# Shaping a nanobody against a DNA-binding domain protein

The target is a Hyphomicrobiales protein annotated as containing a methylated-DNA-[protein]-cysteine S-methyltransferase DNA-binding domain, and the sequence may cover just one domain: MKSWTDRLNTPGVNGIRATPRTMGDVVEGQPMLVPTPRQVDDFIRTIPTGQSLSVRELRSGLARRHGADVTCPVTIGYHLRTVAEAANEDIERGMAIADVTPFWRVLDGKTPTTGRLSFGAAFVREQREREGLEP

The starting nanobody is: EVQLVESGGGLVQPGGSLRLSCVGSGRLDYYNSYGWYRQAPGQEPEFLARIIGFRKTEYADSVKGRFTISRDLAKSTVYLQMDYLKPEDTAVYYCNARLTRTGEEAWGQGTQVTVSS

Predicted structure:
């Protein structure tokens, strides 16, 4: 079975393509980024302590960084989970909490992905409180 | 460098409970493992419990089911809930923070727990 760290480093289907149909905040035909998990992880690492991005703001930042108009709203949630689970694996391998990808600066108590984390949601609230963010 | 200070020790009757606290100053999140050890006079130090990362816990067989480790990073605090205490639990209890990649550790000064009638 592939670890979450292995999944983080496996690009899968990715790149910029025309949005296949209008849904939510994406419009058919817009250049849409389908990000890799690594691209999501790298972007989250740029968020400083005490600051946060909503998932919508993260998607906007990713699209801008990679030359697209929008970011796929479906794959972003899957990749957010991959990033968070891989961070947990990094810590279990010996990395300091302060040095892992700070996924709690995007995930909060209301984000659906938070409810899927294998290590539970309570620590996300705890980390956000520590940094002065809304839980 | 983090400074750790334990509290909550004391005298308790067999079957009783105590909750130990370990408050850290500085960068407690600069570690990945937080734990408790104890040492009785004339004995080698004994591992009791640890948290690694976000949720993974490990317990020594001697305390499994009776002791519960927890942590609140927002308060820079590690806890040990001790239930069903026995005279053989009498010892000085130490908290520890460890970065397992390098072996770097911080230790508290210890808190005495005495279980006696």
């Amino acid at each position: 079975m592939k670890s979450w760290t292995d999944r983080l480093n496996t690009p899968g289907v990715n790149g910029i393509r025309a949005t296949p149909r209008t849904m939510g905040d994406v419009v058919e035909g817009q250049p849409m980024l389908v990000p890799t998990p690594r691209q999501v992880d790298d972007f989250i690492r740029t968020i400083p302590t005490g600051q946060s991005l909503s998932v919508r703001e993260l998607r906007s930042g990713l699209a801008r960084r990679h030359g697209a108009d929008v970011t796929c709203p479906v794959t972003i949630g899957y990749h957010l989970r991959t990033v968070a689970e891989a961070a947990n694996e990094d810590i279990e391998r010996g990395m300091a909490i302060a040095d892992v990808t700070p996924f709690w600066r995007v995930l909060d108590g209301k984000t659906p992905t938070t409810g899927r984390l294998s290590f539970g949601a309570a620590f996300v609230r705890e980390q956000r409180e520590r940094e002065g963010l809304e839980p | 460098e983090v400074q750790l200070v334990e509290s909550g020790g004391g005298l308790v009757q067999p079957g009783g409970s105590l909750r130990l606290s370990c408050v850290g100053s500085g960068r407690l999140d600069y570690y990945n493992s937080y734990g408790w050890y104890r040492q009785a006079p004339g004995q080698e130090p004994e591992f009791l419990a640890r948290i690694i990362g976000f949720r993974k816990t490990e317990y020594a067989d001697s305390v499994k089911g009776r002791f519960t480790i927890s942590r609140d990073l927002a308060k820079s605090t590690v806890y040990l809930q001790m239930d069903y205490l026995k005279p053989e639990d009498t010892a000085v209890y130490y908290c520890n923070a460890r970065l397992t990649r390098t072996g770097e550790e911080a230790w508290g000064q210890g808190t005495q727990v005495t279980v006696s009638s």

The site consists of helical target residues, including Asn88, Ile91, Ile97, Ala98, Phe123 and Arg130, and loops around Gly94 and Phe119. Both chains are numbered sequentially, without an antibody numbering scheme. Every structure and change in binding here is computed, and none is measured.

Each candidate carries substitutions in the nanobody and is compared with the template, the best design so far.

## CDR1 and CDR2 against the helices

The first candidate changes Tyr31 to Phe and Tyr34 to His. Tyr31 makes a backbone-to-backbone hydrogen bond with the target's Ile97, and Tyr34 packs against that same residue. Predicted affinity is essentially unchanged, so the template stays. Phe31 keeps the bond, which needs no side-chain hydroxyl. His34 only grazes Ile97, but the nanobody's Leu73 now packs there, perhaps compensating.

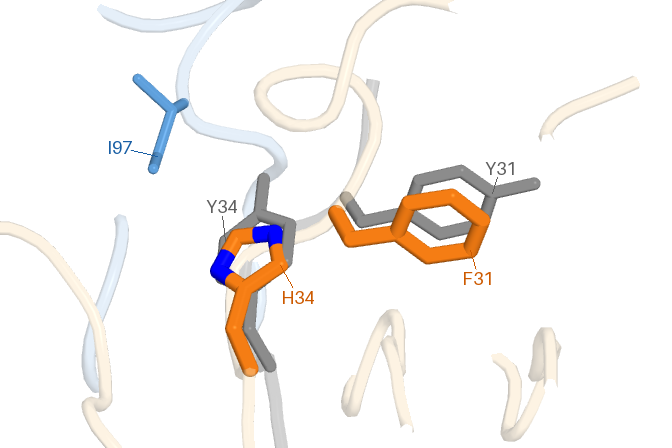
Tyr31 to Phe and Tyr34 to His beside the target's Ile97, with old side chains gray, new ones orange and target residues blue. Each close-up shows one of several predicted models, with close polar atoms joined by dashes; some don't hold up in repeat predictions, and the text doesn't count them.

Next comes Tyr30 to Phe, at a residue that just brushes the target's Ala96. The modelled interface holds level, and the substitution is dropped. Phe30 packs on the target's Ala98 while the nanobody's Arg55 loses its packing on the target's Phe119, possibly an even trade.

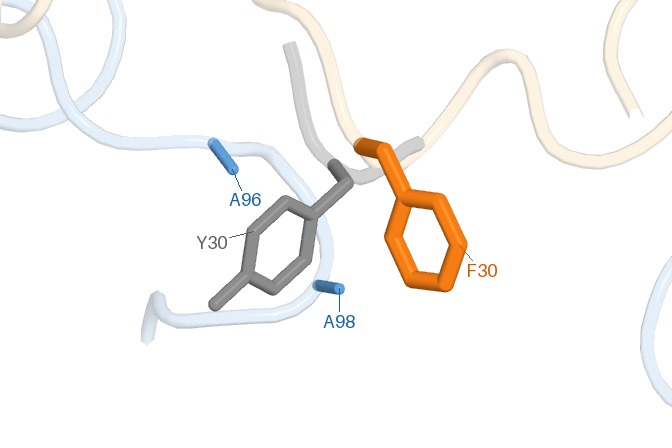
Tyr30 to Phe, with the target's Ala96 and Ala98.

Another candidate combines Tyr31 to Phe, Phe54 to Ile and Arg98 to Tyr. Tyr31 has its backbone bond, Arg98 has no lasting target contact, and Phe54 lies against the target's Asn88, Ile91, Phe103, Phe119 and Phe123. The modelled interface improves, and this becomes the template. Ile54 keeps those neighbors except Phe103, Phe31 keeps its bond, Tyr98 stays clear of the target, and Leu73 gains packing on the target's Ile97. A compact, branched side chain may suit this largely hydrophobic patch, though no single substitution can take the credit.

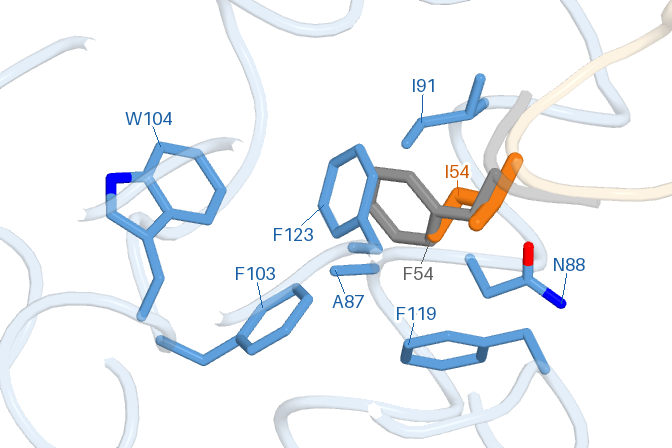
Phe54 to Ile among the target's Asn88, Ile91, Phe103, Phe119 and Phe123.

Asn32 to Asp is then paired with Tyr34 to Gly. Asn32 hydrogen-bonds to the backbone of the target's Ile91 and packs on Ile91 and Gly94, while Tyr34 rests on the target's Ile97. Predicted affinity is far lower, and the pair is discarded. No reliable binding arrangement emerges. Asp lacks Asn's side-chain hydrogen-bond donor and Gly removes a whole ring, so either could be responsible.

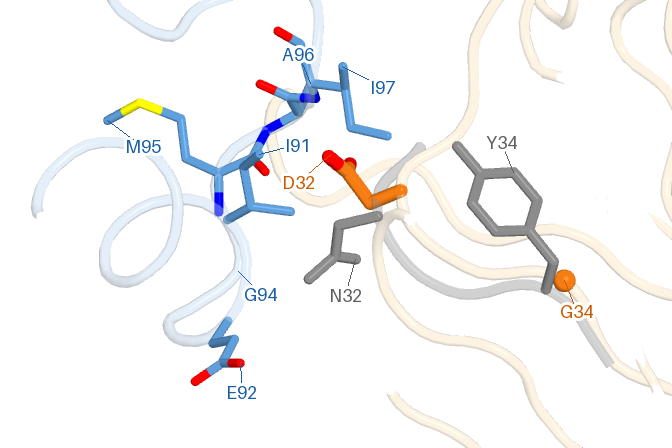
Asn32 to Asp and Tyr34 to Gly, overlaid on the template's pose near the target's Ile91, Gly94 and Ile97.

Asn32 to Gly probes the contact with the target's Ile91 and Gly94 on its own. The modelled interface deteriorates sharply, with no dependable docking, and Asn stays. The amide probably anchors CDR1 to the target's backbone, and glycine's flexibility may loosen the loop too.

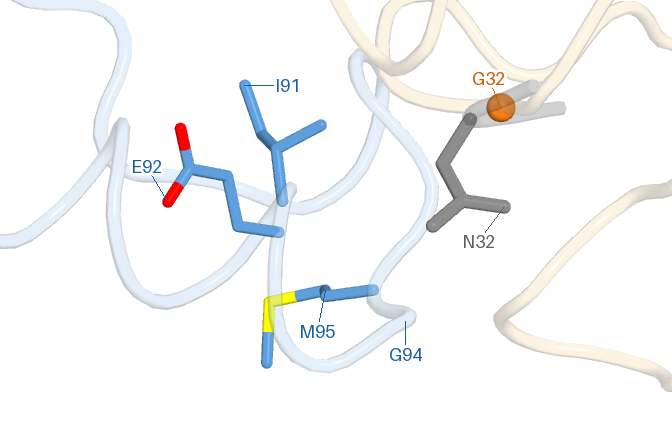
Asn32 to Gly, overlaid on the template's pose beside the target's Ile91 and Gly94.

## Contacts across the CDR loops

One candidate spans all three loops with Asp29 to Ser, Arg55 to Gln and Leu99 to Val. Asp29 packs on the target's Ile97 and Ala98, shares backbone hydrogen bonds with them, and forms a salt bridge with its Arg130. Arg55 touches the target's Phe119, and Leu99 its Ala96. The result is much lower predicted affinity, and the template stands. The complex cannot be placed with confidence. Each replacement is shorter, so lost reach is a plausible shared cause.

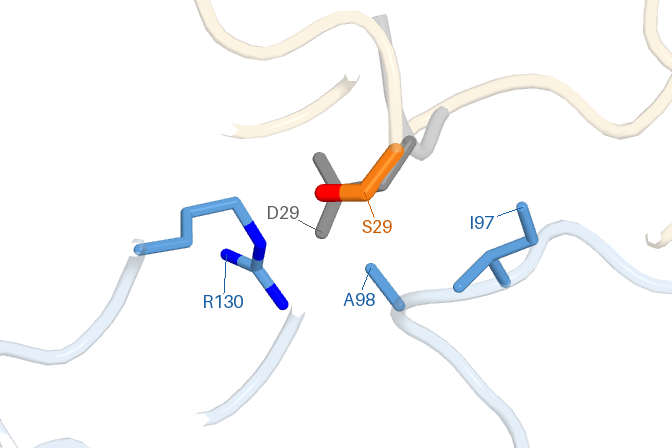
Asp29 to Ser, with the target's Ile97, Ala98 and Arg130.

Ile54 to Thr alters the residue nestled against the target's Asn88, Ile91, Phe119 and Phe123. The modelled interface deteriorates badly, leaving no trustworthy structure, and Ile is retained. Thr is branched like Ile but smaller and polar, which suggests that this patch needs hydrophobic bulk.

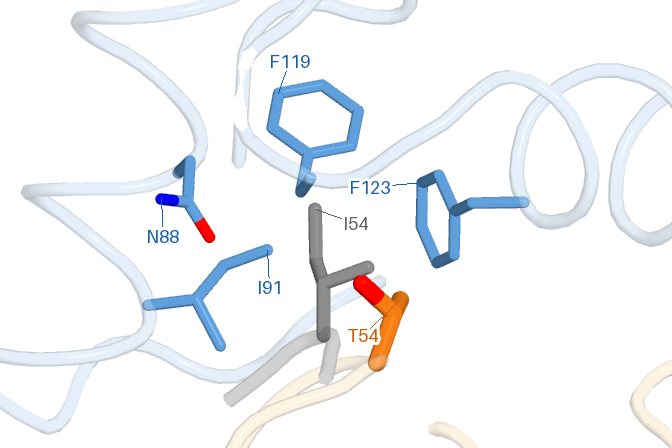
Ile54 to Thr, overlaid on the template's pose among the target's Asn88, Ile91, Phe119 and Phe123.

In CDR3, Arg101 to Ala trims a residue that packs on the target's Gly94 and Met95 and shares a backbone bond with Gly94. Predicted affinity barely moves, and the template keeps Arg. Ala101 loses the packing but holds the bond, so the long side chain apparently adds little.

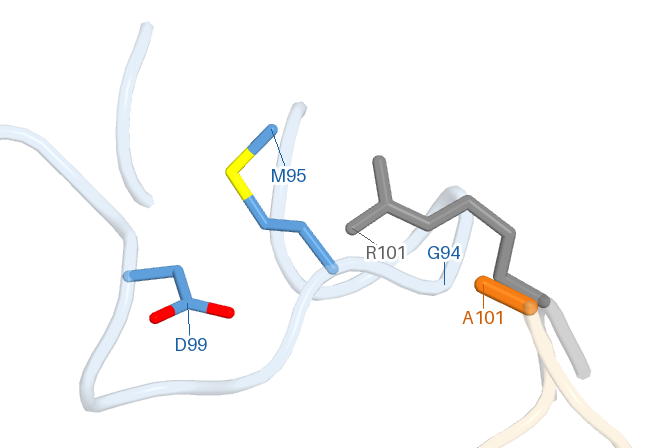
Arg101 to Ala, with the target's Gly94, Met95 and Asp99.

Back in CDR1, Arg27 to Lys comes with Asp29 to Gln. Arg27 sits near the target's like-charged Arg130, the salt-bridge partner of Asp29. Predicted affinity is higher, and both substitutions enter the template. Lys27 makes no persistent contact. Gln29 keeps the backbone bonds and packing at the target's Ile97 and Ala98 and now packs on Arg130, while Ile54 gains a backbone hydrogen bond with the target's Asn88. The salt bridge is evidently dispensable here, and reduced repulsion may help, although the two effects are not separated.

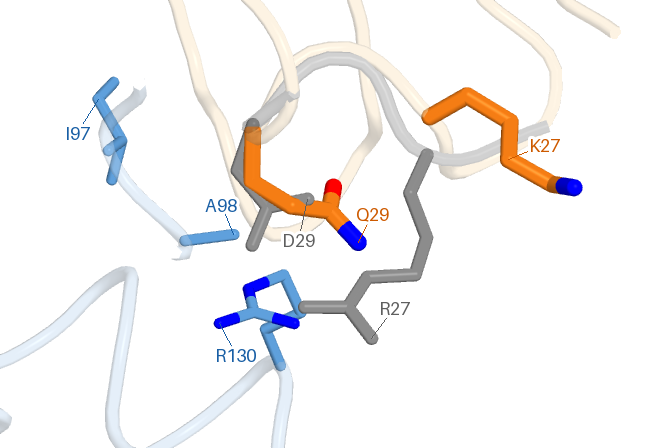
Arg27 to Lys and Asp29 to Gln, with the target's Ile97, Ala98 and Arg130.

## Around the target's Ile91 and Phe119

The next candidate takes Asn32 to Met, Ile52 to Tyr and Gly53 to Ile. Asn32 bonds to the target's Ile91, Ile52 grazes its Glu92, and Gly53 lightly touches its Asn88, Ile91 and Glu92. The modelled interface deteriorates severely, and all three are set aside. No convincing complex forms. Losing the amide could be enough, and the added bulk may also crowd the helix.

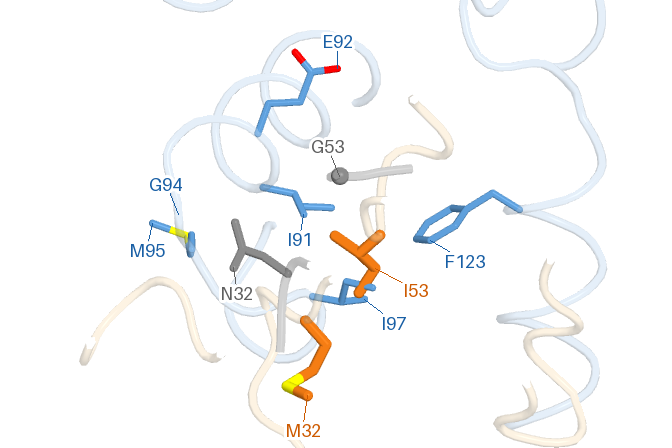
Asn32 to Met and Gly53 to Ile, overlaid on the template's pose near the target's Ile91, Glu92 and Gly94.

Gln29 to Ser, Ile54 to Tyr and Thr100 to Arg follow together. Gln29 lies along the target's Ile97, Ala98 and Arg130, Ile54 occupies the hydrophobic patch, and Thr100 skims the target's Gly94. Predicted affinity is much lower, with no clear binding geometry, so nothing carries forward. Phe was tolerated at 54, so Tyr's hydroxyl is a likelier problem than its ring, but either other substitution could be the cause.

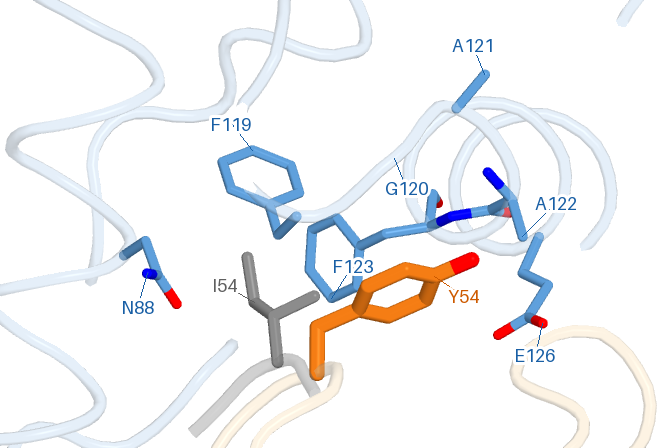
Ile54 to Tyr, overlaid on the template's pose near the target's Asn88, Phe119 and Phe123.

Tyr34 to Lys and Arg55 to Lys replace residues that pack on the target's Ile97 and Phe119, respectively. The modelled interface deteriorates greatly, and the template is kept. Lys55 still reaches Phe119, but Lys34 has no stable contact. Despite some new packing elsewhere, Gln29 loses its backbone bonds to the target's Ile97 and Ala98. This points tentatively to position 34, where a flexible, charged chain may support CDR1 poorly.

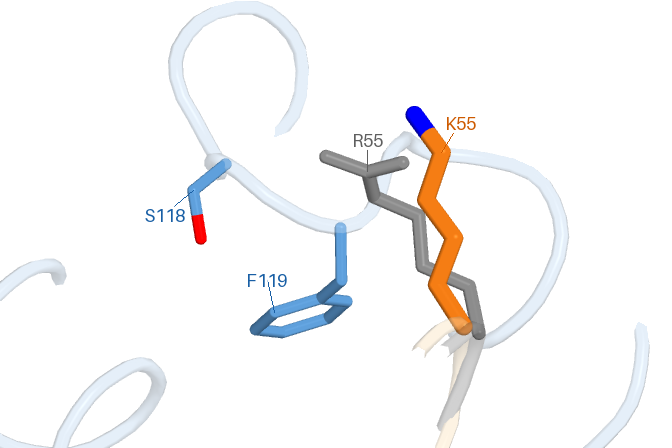
Arg55 to Lys, with the target's Ser118 and Phe119.

## The stretch from the target's Gly94 to Ala98

A further candidate changes Asn32 to Asp, Tyr34 to Phe and Leu99 to Ile, whose original side chains touch the target's Ile91 and Gly94, its Ile97, and its Ala96, respectively. Though the shapes are similar, predicted affinity is far lower and the candidate is dropped. Its placement is too uncertain to show contacts. The missing donor at 32 is again a suspect, without clearing the other substitutions.

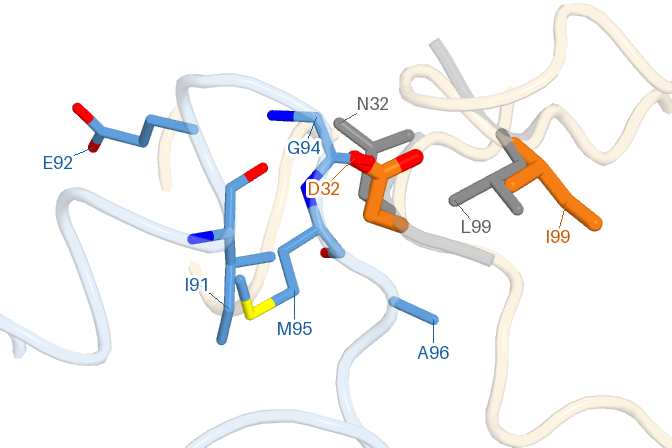
Asn32 to Asp and Leu99 to Ile, overlaid on the template's pose near the target's Ile91, Gly94 and Ala96.

Tyr34 to Val changes only the ring resting on the target's Ile97. The modelled interface deteriorates steeply, so Tyr remains. Val34 has no consistent contact and Phe31 loses its backbone bond to Ile97, although Ile52 gains packing on the target's Glu92. Position 34 may help hold CDR1 in register.

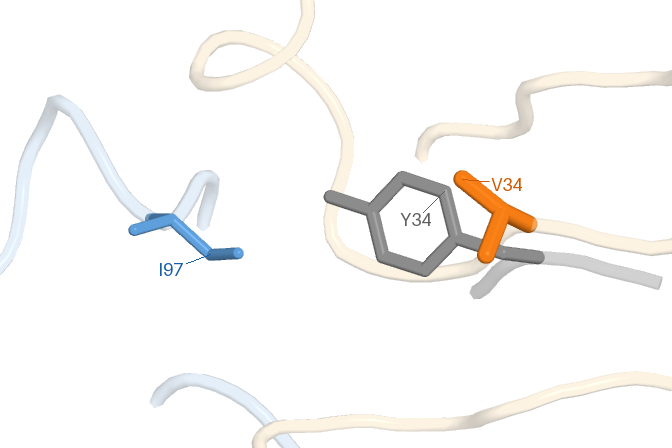
Tyr34 to Val beside the target's Ile97.

Tyr34 to His revisits that Ile97 contact, this time as a lone substitution. Predicted affinity is higher, and His34 joins the template. It hardly touches Ile97, but the nanobody's Ile52 and Arg101 gain packing on the target's Glu92 and Met95, respectively. A smaller polar ring may let neighboring loops settle closer. The first candidate, which included this substitution, showed no gain, so context seems to matter.

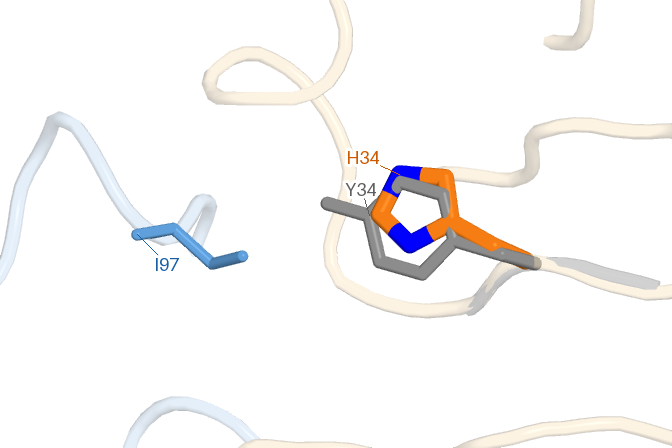
Tyr34 to His beside the target's Ile97.

Tyr30 to Met replaces a ring that now packs on the target's Ala98. Predicted affinity stays about the same, and Tyr is kept. Met30 only brushes the target's Ala96, suggesting that this side chain contributes little.

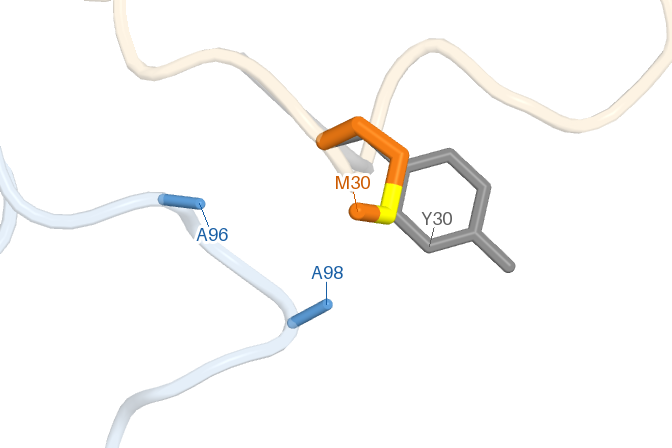
Tyr30 to Met, with the target's Ala96 and Ala98.

His34 to Phe swaps the ring that grazes the target's Ile97. The modelled interface deteriorates heavily, and His stays. Phe34 makes no regular contact. New packing appears elsewhere, but hydrogen bonds vanish from Gln29, Phe31 and Ile54 to the target's Gln127, Ile97 and Asn88, respectively. Tyr and His both offer a polar group that Phe lacks, though the contacts do not show what it does.

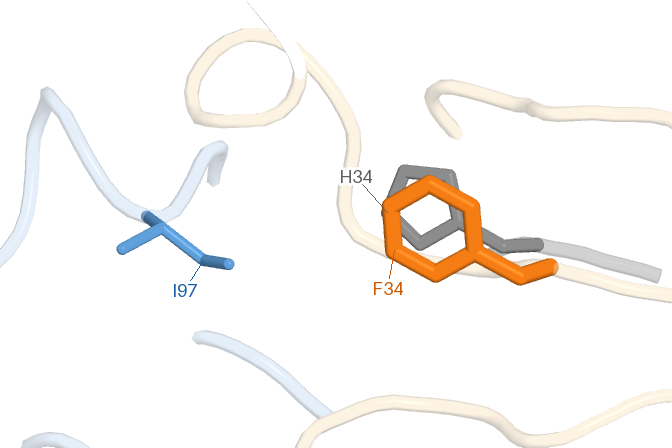
His34 to Phe beside the target's Ile97.

## What the target wants

The best design carries Arg27 to Lys, Asp29 to Gln, Tyr31 to Phe, Tyr34 to His, Phe54 to Ile and Arg98 to Tyr. Its interface is confidently modelled, and its predicted affinity is far higher than the starting nanobody's.

Its sequence is: EVQLVESGGGLVQPGGSLRLSCVGSGKLQYFNSHGWYRQAPGQEPEFLARIIGIRKTEYADSVKGRFTISRDLAKSTVYLQMDYLKPEDTAVYYCNAYLTRTGEEAWGQGTQVTVSS

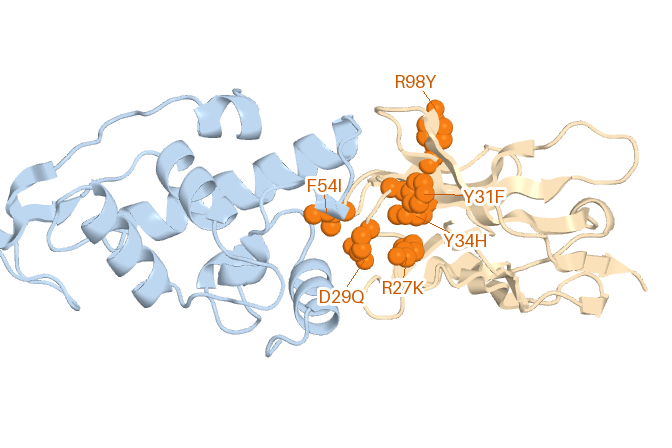
The final complex, with the target pale blue, the nanobody pale orange and side chains that differ from the start as orange spheres.

The predictions favor a CDR1 whose backbone at 29 and 31 bonds to the target's Ile97 and Ala98, with Asn32 anchored on the target's Ile91. They favor Gln at 29, introduced alongside Lys27, and a polar ring at 34, preferably His. Position 54 does best with a substantial hydrophobic side chain such as Ile against the target's Ile91, Phe119 and Phe123. Positions 30 and 101 look more forgiving.

The models argue against removing Asn32, putting Thr at 54, or putting Val or Phe at 34. Ser29, Gly34, Lys34, Tyr54 and extra bulk at 52 and 53 also warrant caution, although they appear only in combinations.